Scientist: The target is a META domain-containing protein from Rhizobium, possibly just one domain of it: MYYATMNNAAFFSLFLFLSAARGEPCLAQAGDLDPLRLQGRWTLVSTNGKPAASPAAFFEISGRQIRGFDGCNSFGGSLDRADLIRKTERDCPGMDPFPLDLADPLGQLNAANLEADILSLPVRGQVGIAVFRRN

The starting binder is a nanobody, numbered sequentially along its chain: QVQLQESGGGLVQAGGSLRLSCAASGNSISNYVSGWYRQAPGKEREFVAGIYRSLTEYADSVKGRFTISRDNAKNTVYLQMNSLKPEDTAVYYCAAKDTRTGKNYWGQGTQVTVSS

Structure prediction before any mutation:
């Protein structure tokens, strides 16, 4: 999500803690996807029909940790503290933006569509889709 | 295979409200990323708002004033536009993209004119 609108989720981060305590995913929710269903490495196939550049960008989820390569920089951190996800600082002019927003990866992943090992991720700022494949 | 039809455009005074509708036919839009773009004369088409499942997105220029929603039972996407400004004057286009095939679908557009 965004976040729906986080207006109705003022307690958003705090209330997710309650959900974690019971091992239950929730609200914010209220996306349909549990990160436990997303374990593994997800390699970008295409964004809006444009095939991924080489070397292909990817993200990898292990438990609640995320790491990857955005096409230019490596990144890593916890899905629970997206504000602490760190990237290297190479400059790559003309690179296509990475479709997963590392400022709020769970908001976007929760809204994604998963079929087998194909993840269809809505792209922020447009009516668009990025496709990832799990190795 | 999906056809999109906009409605609800028109002339409104600054500060007023309009609700745009985008009715889809041919297939369910539940598996589509849906949303709105707009294009003013002499300008490039720009993203306004998008919706997919629980995720909504807005251009910075409309945040807090516009709300996108979807009614899957009616196969329709809505754009509620409040606190309208003259700079919101544009042709508004409904768009949908099939998440499985990547195919794009566009409506024909509806004119919104905001007078001062």
């Amino acid at each position: 999500m965004y976040y729906a609108t986080m207006n109705n989720a003022a307690f958003f981060s705090l209330f997710l803690f309650l959900s974690a305590a019971r091992g239950e995913p929730c609200l914010a929710q209220a996306g349909d996807l549990d990160p436990l269903r997303l374990q593994g490495r997800w390699t970008l196939v295409s964004t809006n029909g444009k095939p991924a550049a080489s070397p292909a960008a990817f993200f990898e989820i292990s438990g609640r940790q995320i790491r990857g390569f955005d096409g230019c920089n490596s990144f890593g951190g916890s899905l629970d503290r997206a504000d602490l996800i760190r990237k290297t600082e190479r400059d790559c002019p003309g690179m296509d933006p990475f479709p997963l927003d590392l400022a709020d990866p769970l908001g976007q992943l929760n809204a994604a569509n998963l079929e087998a090992d194909i993840l269809s991720l809505p792209v922020r700022g447009q009516v668009g889709i990025a496709v990832f494949r799990r190795n | 295979q999906v056809q999109l039809q906009e409605s609800g455009g028109g002339l409104v005074q600054a500060g007023g409200s309009l609700r745009l509708s985008c009715a889809a036919s041919g297939n369910s839009i539940s598996n589509y990323v849906s949303g709105w773009y707009r294009q003013a004369p002499g300008k490039e088409r720009e993203f306004v708002a998008g919706i997919y499942r629980s995720l909504t997105e807005y251009a910075d220029s409309v945040k807090g004033r516009f709300t996108i929603s979807r009614d899957n039972a009616k196969n329709t996407v809505y754009l509620q536009m409040n606190s309208l400004k003259p700079e919101d004057t544009a042709v508004y286009y409904c768009a949908a993209k099939d998440t499985r095939t990547g195919k794009n679908y566009w409506g024909q557009g509806t004119q919104v004119t905001v007078s001062s």

Every structure and outcome here is a computed prediction, with no experimental measurement behind it.

Scientist: The first candidate is L55F, in the binder's CDR2. How do you rate it for binding?

Colleague: Very harmful, the model predicts. The binder's Leu55 rests against the target's Pro122, while phenylalanine leaves no reliable bound arrangement. The ring may be hard to accommodate in this design, but there are no contacts to confirm that.

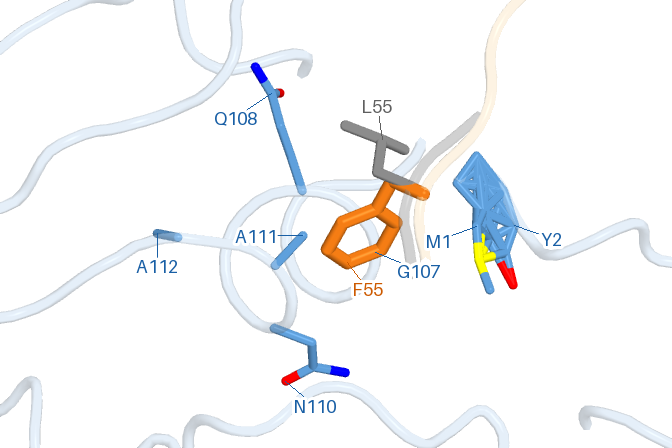
L55F overlaid on the earlier pose near target Gln108 and Ala111, with the old side chain gray, the new one orange and target residues blue. In every panel, a dashed line is a polar contact in that particular model; a bond that most other predictions lack is treated as absent in the text.

Scientist: How does R53L, also in CDR2, affect the predicted favourability of binding?

Colleague: It goes down. Arg53 lies against the target's Ala111 and hydrogen-bonds to the Ala112 backbone. Leucine, whose side chain cannot hydrogen-bond, meets target Asn113 instead. The binder shifts, and its Glu57 loses a salt bridge to target Arg124, so the cost probably extends beyond the mutated position.

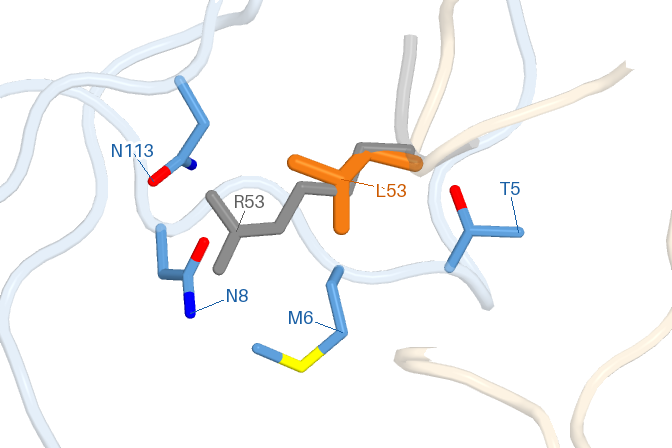
R53L near target Asn113, with the old binder overlaid on the new pose.

Scientist: Where does L55Y stand relative to the starting design?

Colleague: Far behind in predicted binding. With tyrosine replacing the leucine that touches target Pro122, the model finds no convincing placement. Neither aromatic ring suits the starting design, though the contacts cannot tell us why.

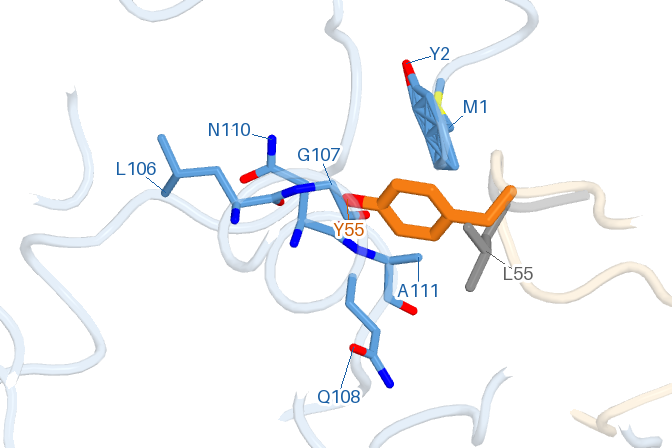
L55Y overlaid on the earlier pose near target Gln108 and Ala111.

Scientist: Does K97L, in CDR3, weaken the interaction?

Colleague: No, predicted binding is essentially unaffected. Lys97 lies against the target's Gly128 and Ile129, whereas leucine leans on its Asn48. One packing contact seems to substitute for another, with the charge contributing little in this pose. The starting design stays.

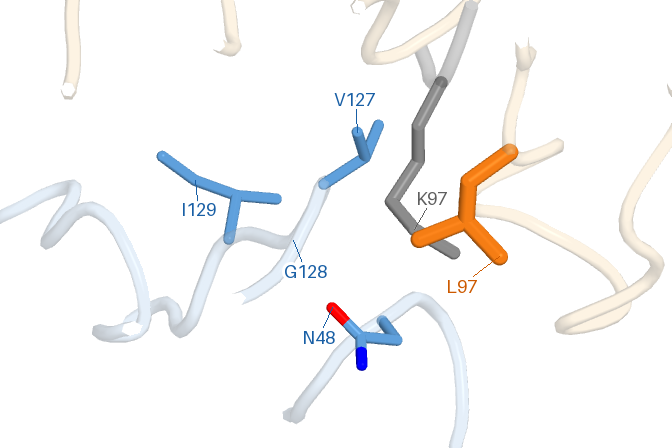
K97L beside target Asn48, Gly128 and Ile129.

Scientist: How would you rate N104L, further along CDR3?

Colleague: Beneficial, by prediction, so it becomes the best design so far. Asn104 has no consistent contact, and leucine only grazes target Val127. However, the binder repositions: its Arg53 gains a hydrogen bond to the target's Ala111 backbone, and its Lys97 bonds to target Asn48 and the Val127 backbone. The benefit probably comes through that rearrangement.

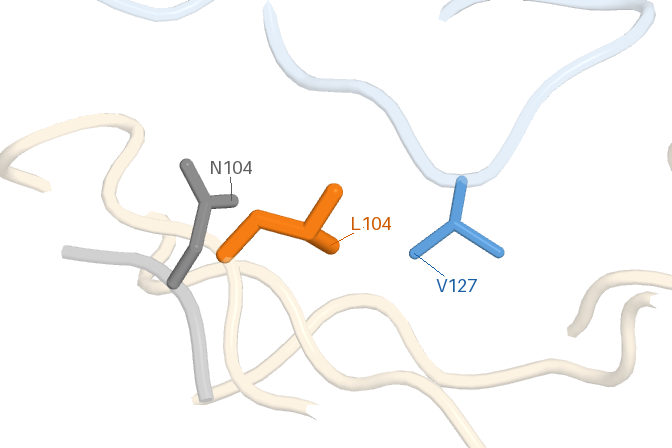
N104L beside target Val127.

Scientist: With Leu104 in place, what does E57G in CDR2 do to the favourability of binding?

Colleague: It falls sharply in the prediction. Glu57 lies along the target's Arg124 and pairs with its positive charge. Glycine removes the side chain and makes the backbone more flexible, and no dependable pose remains. That suggests the salt bridge is an anchor.

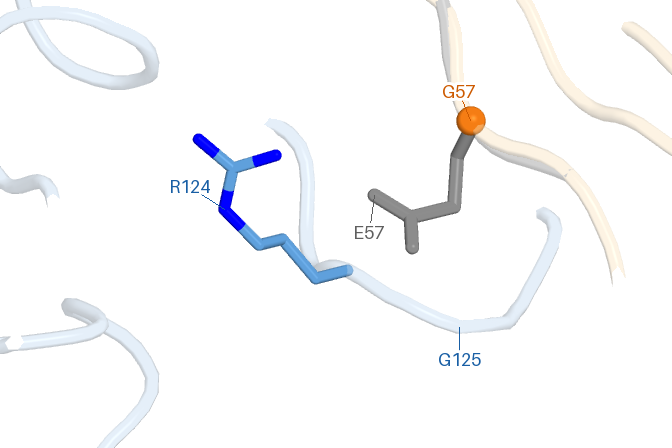
E57G overlaid on the earlier pose near target Arg124 and Gly125.

Scientist: Where does the CDR2 mutation S54Y stand against the best design so far?

Colleague: Behind it in modelled binding. Ser54 just brushes the target's Asn110 and Ala111, while tyrosine reaches target Ala30. The pose moves, bringing binder Leu55 against Ala111 but breaking binder Arg53's bond to that residue's backbone. The larger side chain seems to disturb a useful arrangement.

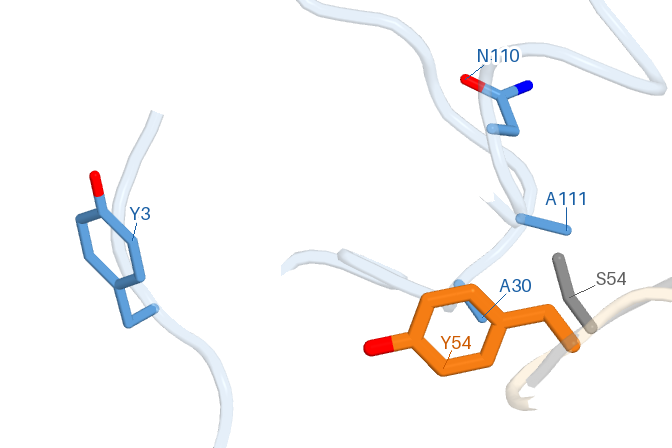
S54Y with target Ala30, Asn110 and Ala111.

Scientist: Does R53Y weaken the interaction?

Colleague: Yes, the predicted weakening is large. Arg53 hydrogen-bonds to the backbone of target Ala111 and Ala112 and lies against Asn113. Tyrosine gives that up for target Ala30. The binder's Glu57 also loses its salt bridge, and its Lys97 loses the Val127 bond. New contacts, including a salt bridge from binder Arg100 to target Glu115, apparently cannot compensate.

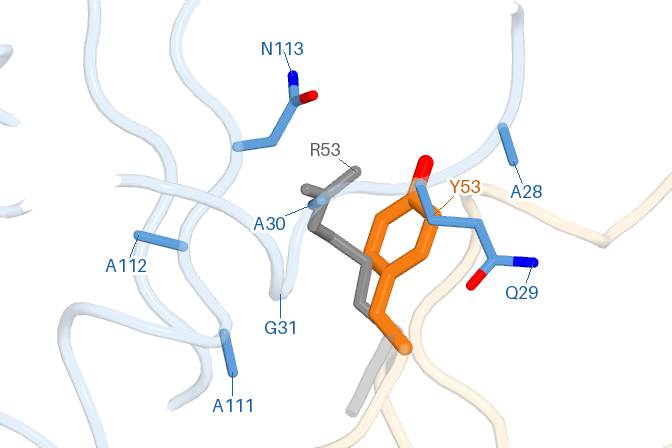
R53Y with target Ala30, Ala111, Ala112 and Asn113.

Scientist: How do you rate L55F on the design carrying Leu104?

Colleague: Beneficial in this prediction, and it joins the best design so far. Phenylalanine keeps leucine's contact with target Pro122 and extends to Gln108 and Arg124, plausibly because a flat ring covers more surface. Binder Arg100 pairs with target Glu115, although binder Lys97 loses its Val127 bond. Only N104L separates this from the first candidate, so the pose it produces may be what accommodates the ring.

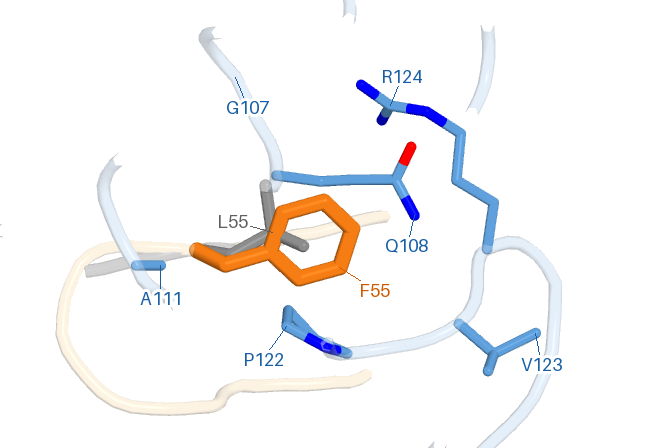
L55F with target Gln108, Pro122 and Arg124.

Scientist: Keeping Phe55, how does L104F affect the favourability of binding?

Colleague: It is about unchanged in the model. Phenylalanine sits more fully against target Val127 than leucine does, and binder Phe55 picks up target Val123. But binder Val33 and Tyr52 leave target Ile129, and binder Arg53 stops packing against Asn113. The gains and losses seem to cancel, so Leu104 stays.

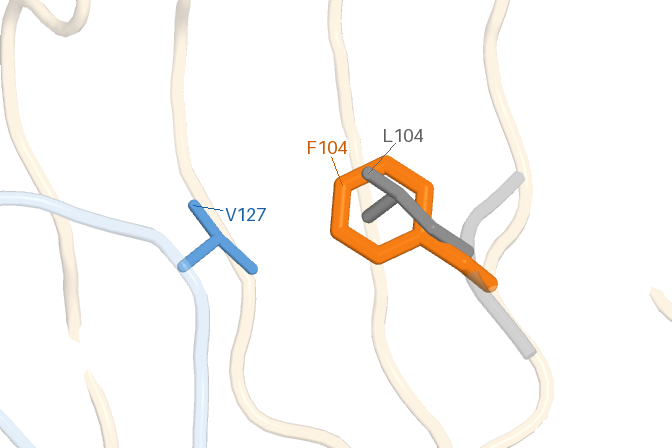
L104F beside target Val127.

Scientist: Where does F55D stand relative to the best design so far?

Colleague: Behind, as predicted binding goes. The ring's contacts with target Gln108, Pro122 and Arg124 give way to one with Ala111. Aspartate forms no salt bridge with Arg124 despite its opposite charge. Binder Lys97 regains its Val127 bond, but the lost nonpolar coverage probably matters more.

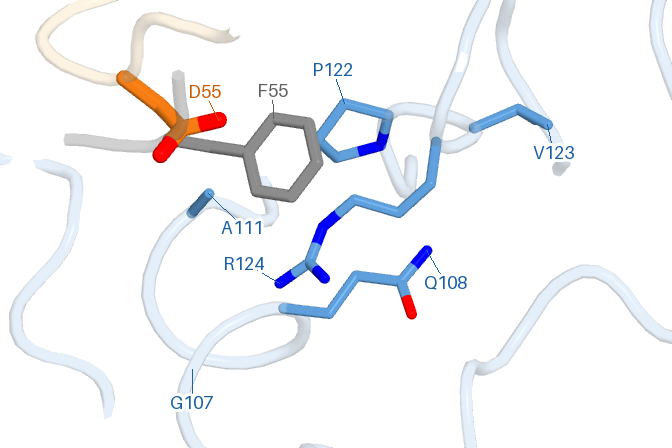
F55D with target Gln108, Ala111, Pro122 and Arg124.

Scientist: Does Y52W, in CDR2, weaken the interaction?

Colleague: Yes, the model expects it to. Tyr52 spans the target's Pro122 and Ile129. Tryptophan keeps Pro122 and hydrogen-bonds to the Ala111 backbone, but loses Ile129. Binder Lys97 again recovers its Val127 bond, so fitting both hydrophobic residues may be worth more than these added hydrogen bonds.

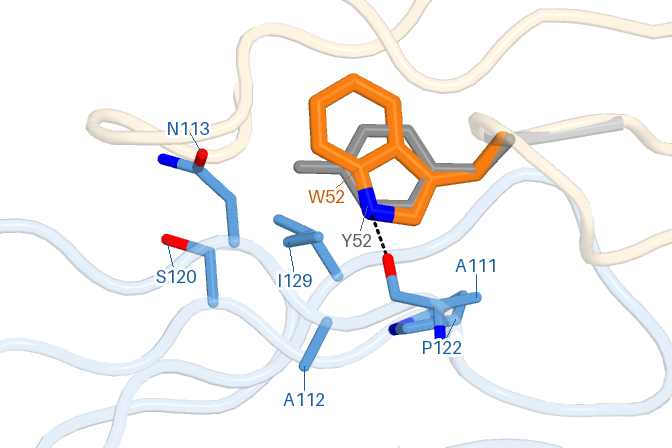
Y52W with target Ala111, Pro122 and Ile129.

Scientist: How would you rate K97R?

Colleague: Beneficial, according to the model, making this the best design so far. Lys97 hydrogen-bonds to target Asn48. Arginine keeps that bond, adds one to the Val127 backbone and packs against Asn48, Val127 and Gly128. Its broad guanidinium group probably helps it engage both target loops at once. The binder's framework Phe47 also gains contact with Val127.

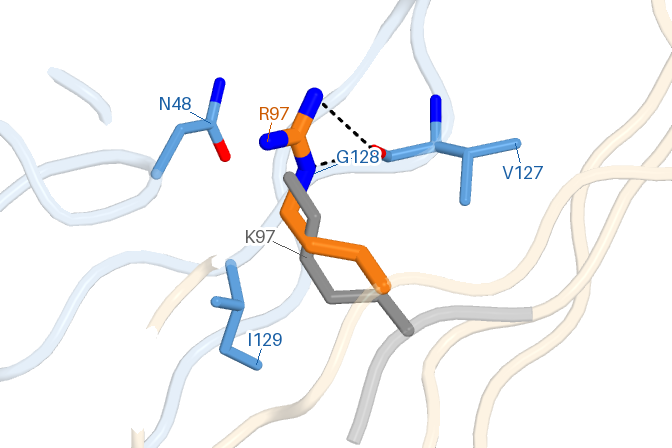
K97R with target Asn48, Val127 and Gly128.

Scientist: With Arg97 carried forward, what does T99R in CDR3 do to the favourability of binding?

Colleague: The prediction hardly moves, so Thr99 stays. Threonine rests on target Ile129. Arginine keeps that contact and adds a salt bridge to Glu115, a hydrogen bond to Asn113 and a backbone hydrogen bond with Ser120. Binder Arg53 loses its own Asn113 bond, however. That exchange, and the cost of stripping water from charged groups, may offset the gains.

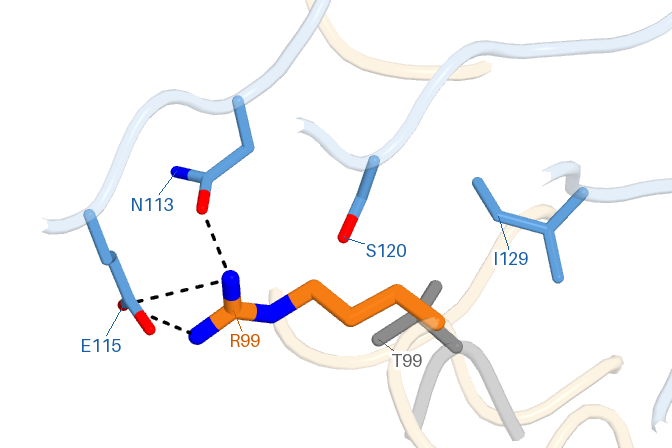
T99R with target Asn113, Glu115, Ser120 and Ile129.

Scientist: Where does G102Y, also in CDR3, stand against the best design so far?

Colleague: Level in predicted binding, and it is not kept. Gly102 skims the target's Asn48, Gly49 and Ile129, while tyrosine packs against these and Val131. Meanwhile, binder Phe47 and Arg97 stop packing against target Val127, and Arg97 leaves Gly128. The ring seems to gain surface at the expense of existing contacts.

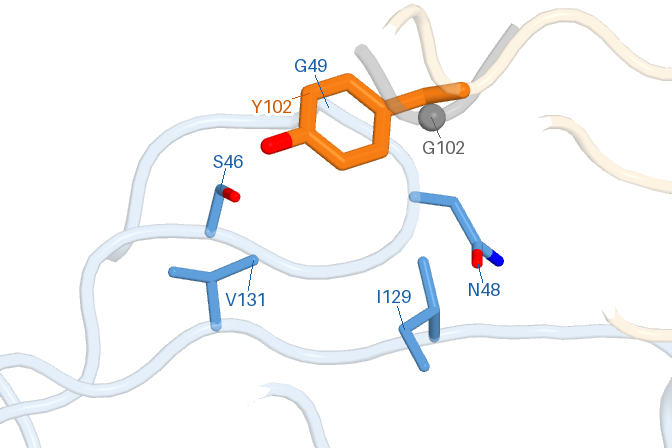
G102Y with target Asn48, Gly49, Ile129 and Val131.

Scientist: Does Y52I weaken the interaction?

Colleague: Yes, severely, in the prediction. Tyr52 bridges target Pro122 and Ile129, and with isoleucine the model cannot settle on a trustworthy pose. Taken with the tryptophan result, this suggests that tyrosine's particular shape matters and that being hydrophobic is not enough.

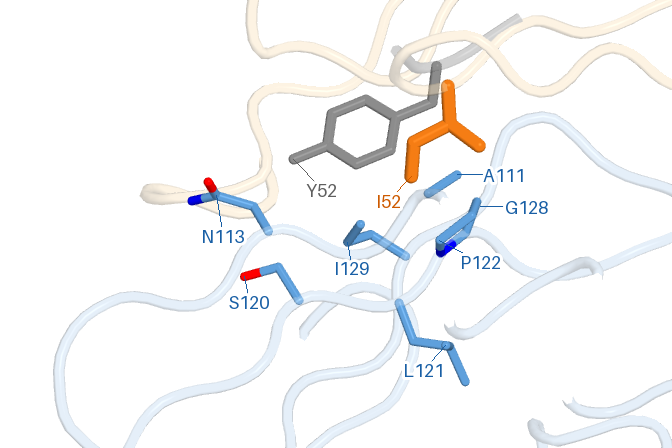
Y52I overlaid on the earlier pose near target Pro122 and Ile129.

Scientist: How do you rate R97A?

Colleague: Harmful to predicted binding. Alanine still touches target Val127 and Gly128, but arginine's hydrogen bonds to Asn48 and the Val127 backbone disappear. Binder Tyr52 also leaves target Ile129, and binder Glu57 loses its salt bridge, despite some new contacts elsewhere. Arg97 seems to help position the whole interface.

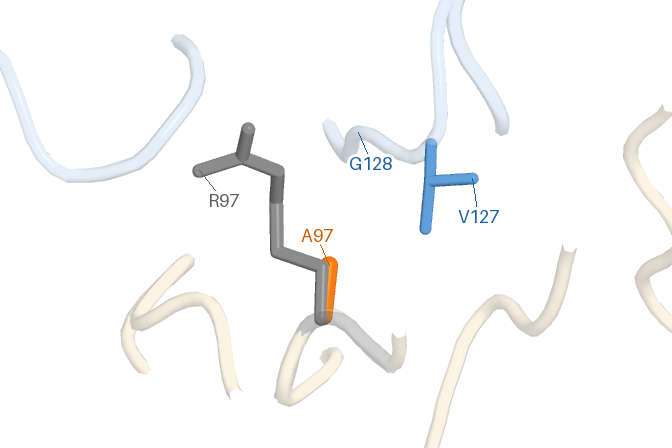
R97A near target Val127 and Gly128, with the old binder overlaid on the new pose.

Scientist: How does R97S affect the favourability of binding?

Colleague: The model has it going down. Serine retains only the contact with target Val127, its hydroxyl apparently too close to the binder's backbone to reproduce arginine's bonds. As with alanine, binder Tyr52 loses target Ile129 and binder Glu57 loses its pairing with Arg124.

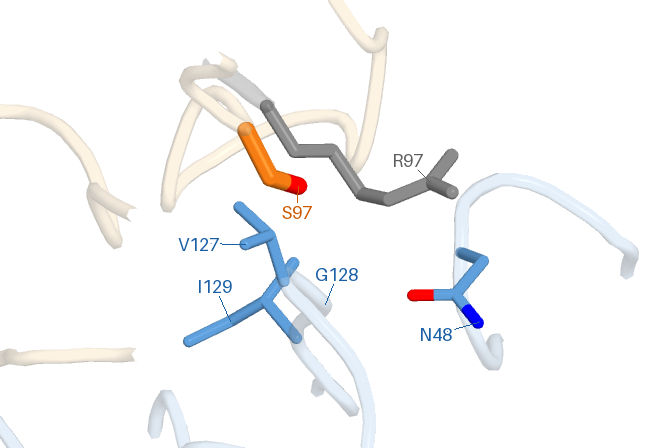
R97S with target Asn48, Val127, Gly128 and Ile129.

Scientist: Which design comes out best overall?

Colleague: The one carrying L55F/K97R/N104L, with a confidently modelled interface and far better predicted binding than the start: QVQLQESGGGLVQAGGSLRLSCAASGNSISNYVSGWYRQAPGKEREFVAGIYRSFTEYADSVKGRFTISRDNAKNTVYLQMNSLKPEDTAVYYCAARDTRTGKLYWGQGTQVTVSS

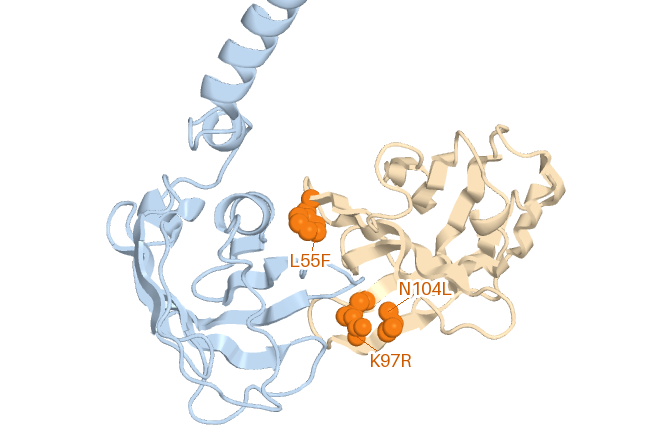
The final complex, with the target pale blue, the binder pale orange and the side chains changed by L55F/K97R/N104L as orange spheres.

Scientist: What does this target want from a binder?

Colleague: The predictions favor nonpolar coverage of the target's Pro122, Val127 and Ile129, held in place by polar anchors. Binder Val33, Tyr37 and Phe47 surround Val127, with Tyr37 bonding to its backbone, and Thr99 rests on Ile129, though Val33, Tyr37 and Phe47 are never varied. In CDR2, the model prefers tyrosine at 52 to span Pro122 and Ile129, arginine at 53 to hydrogen-bond along target Ala111 to Asn113, and glutamate at 57 to pair with target Arg124. In CDR3, it favors arginine at 97 to link target Asn48 with Val127, and leucine or phenylalanine at 104. Phenylalanine at 55 helps with Leu104 present but is very harmful without it.

The predictions argue against replacing binder Tyr52, Arg53 or Glu57, putting tyrosine at 54 or aspartate at 55, and shrinking 97 to alanine or serine. Larger side chains at 99 and 102 bring no clear gain, so a new contact should be weighed against those it displaces.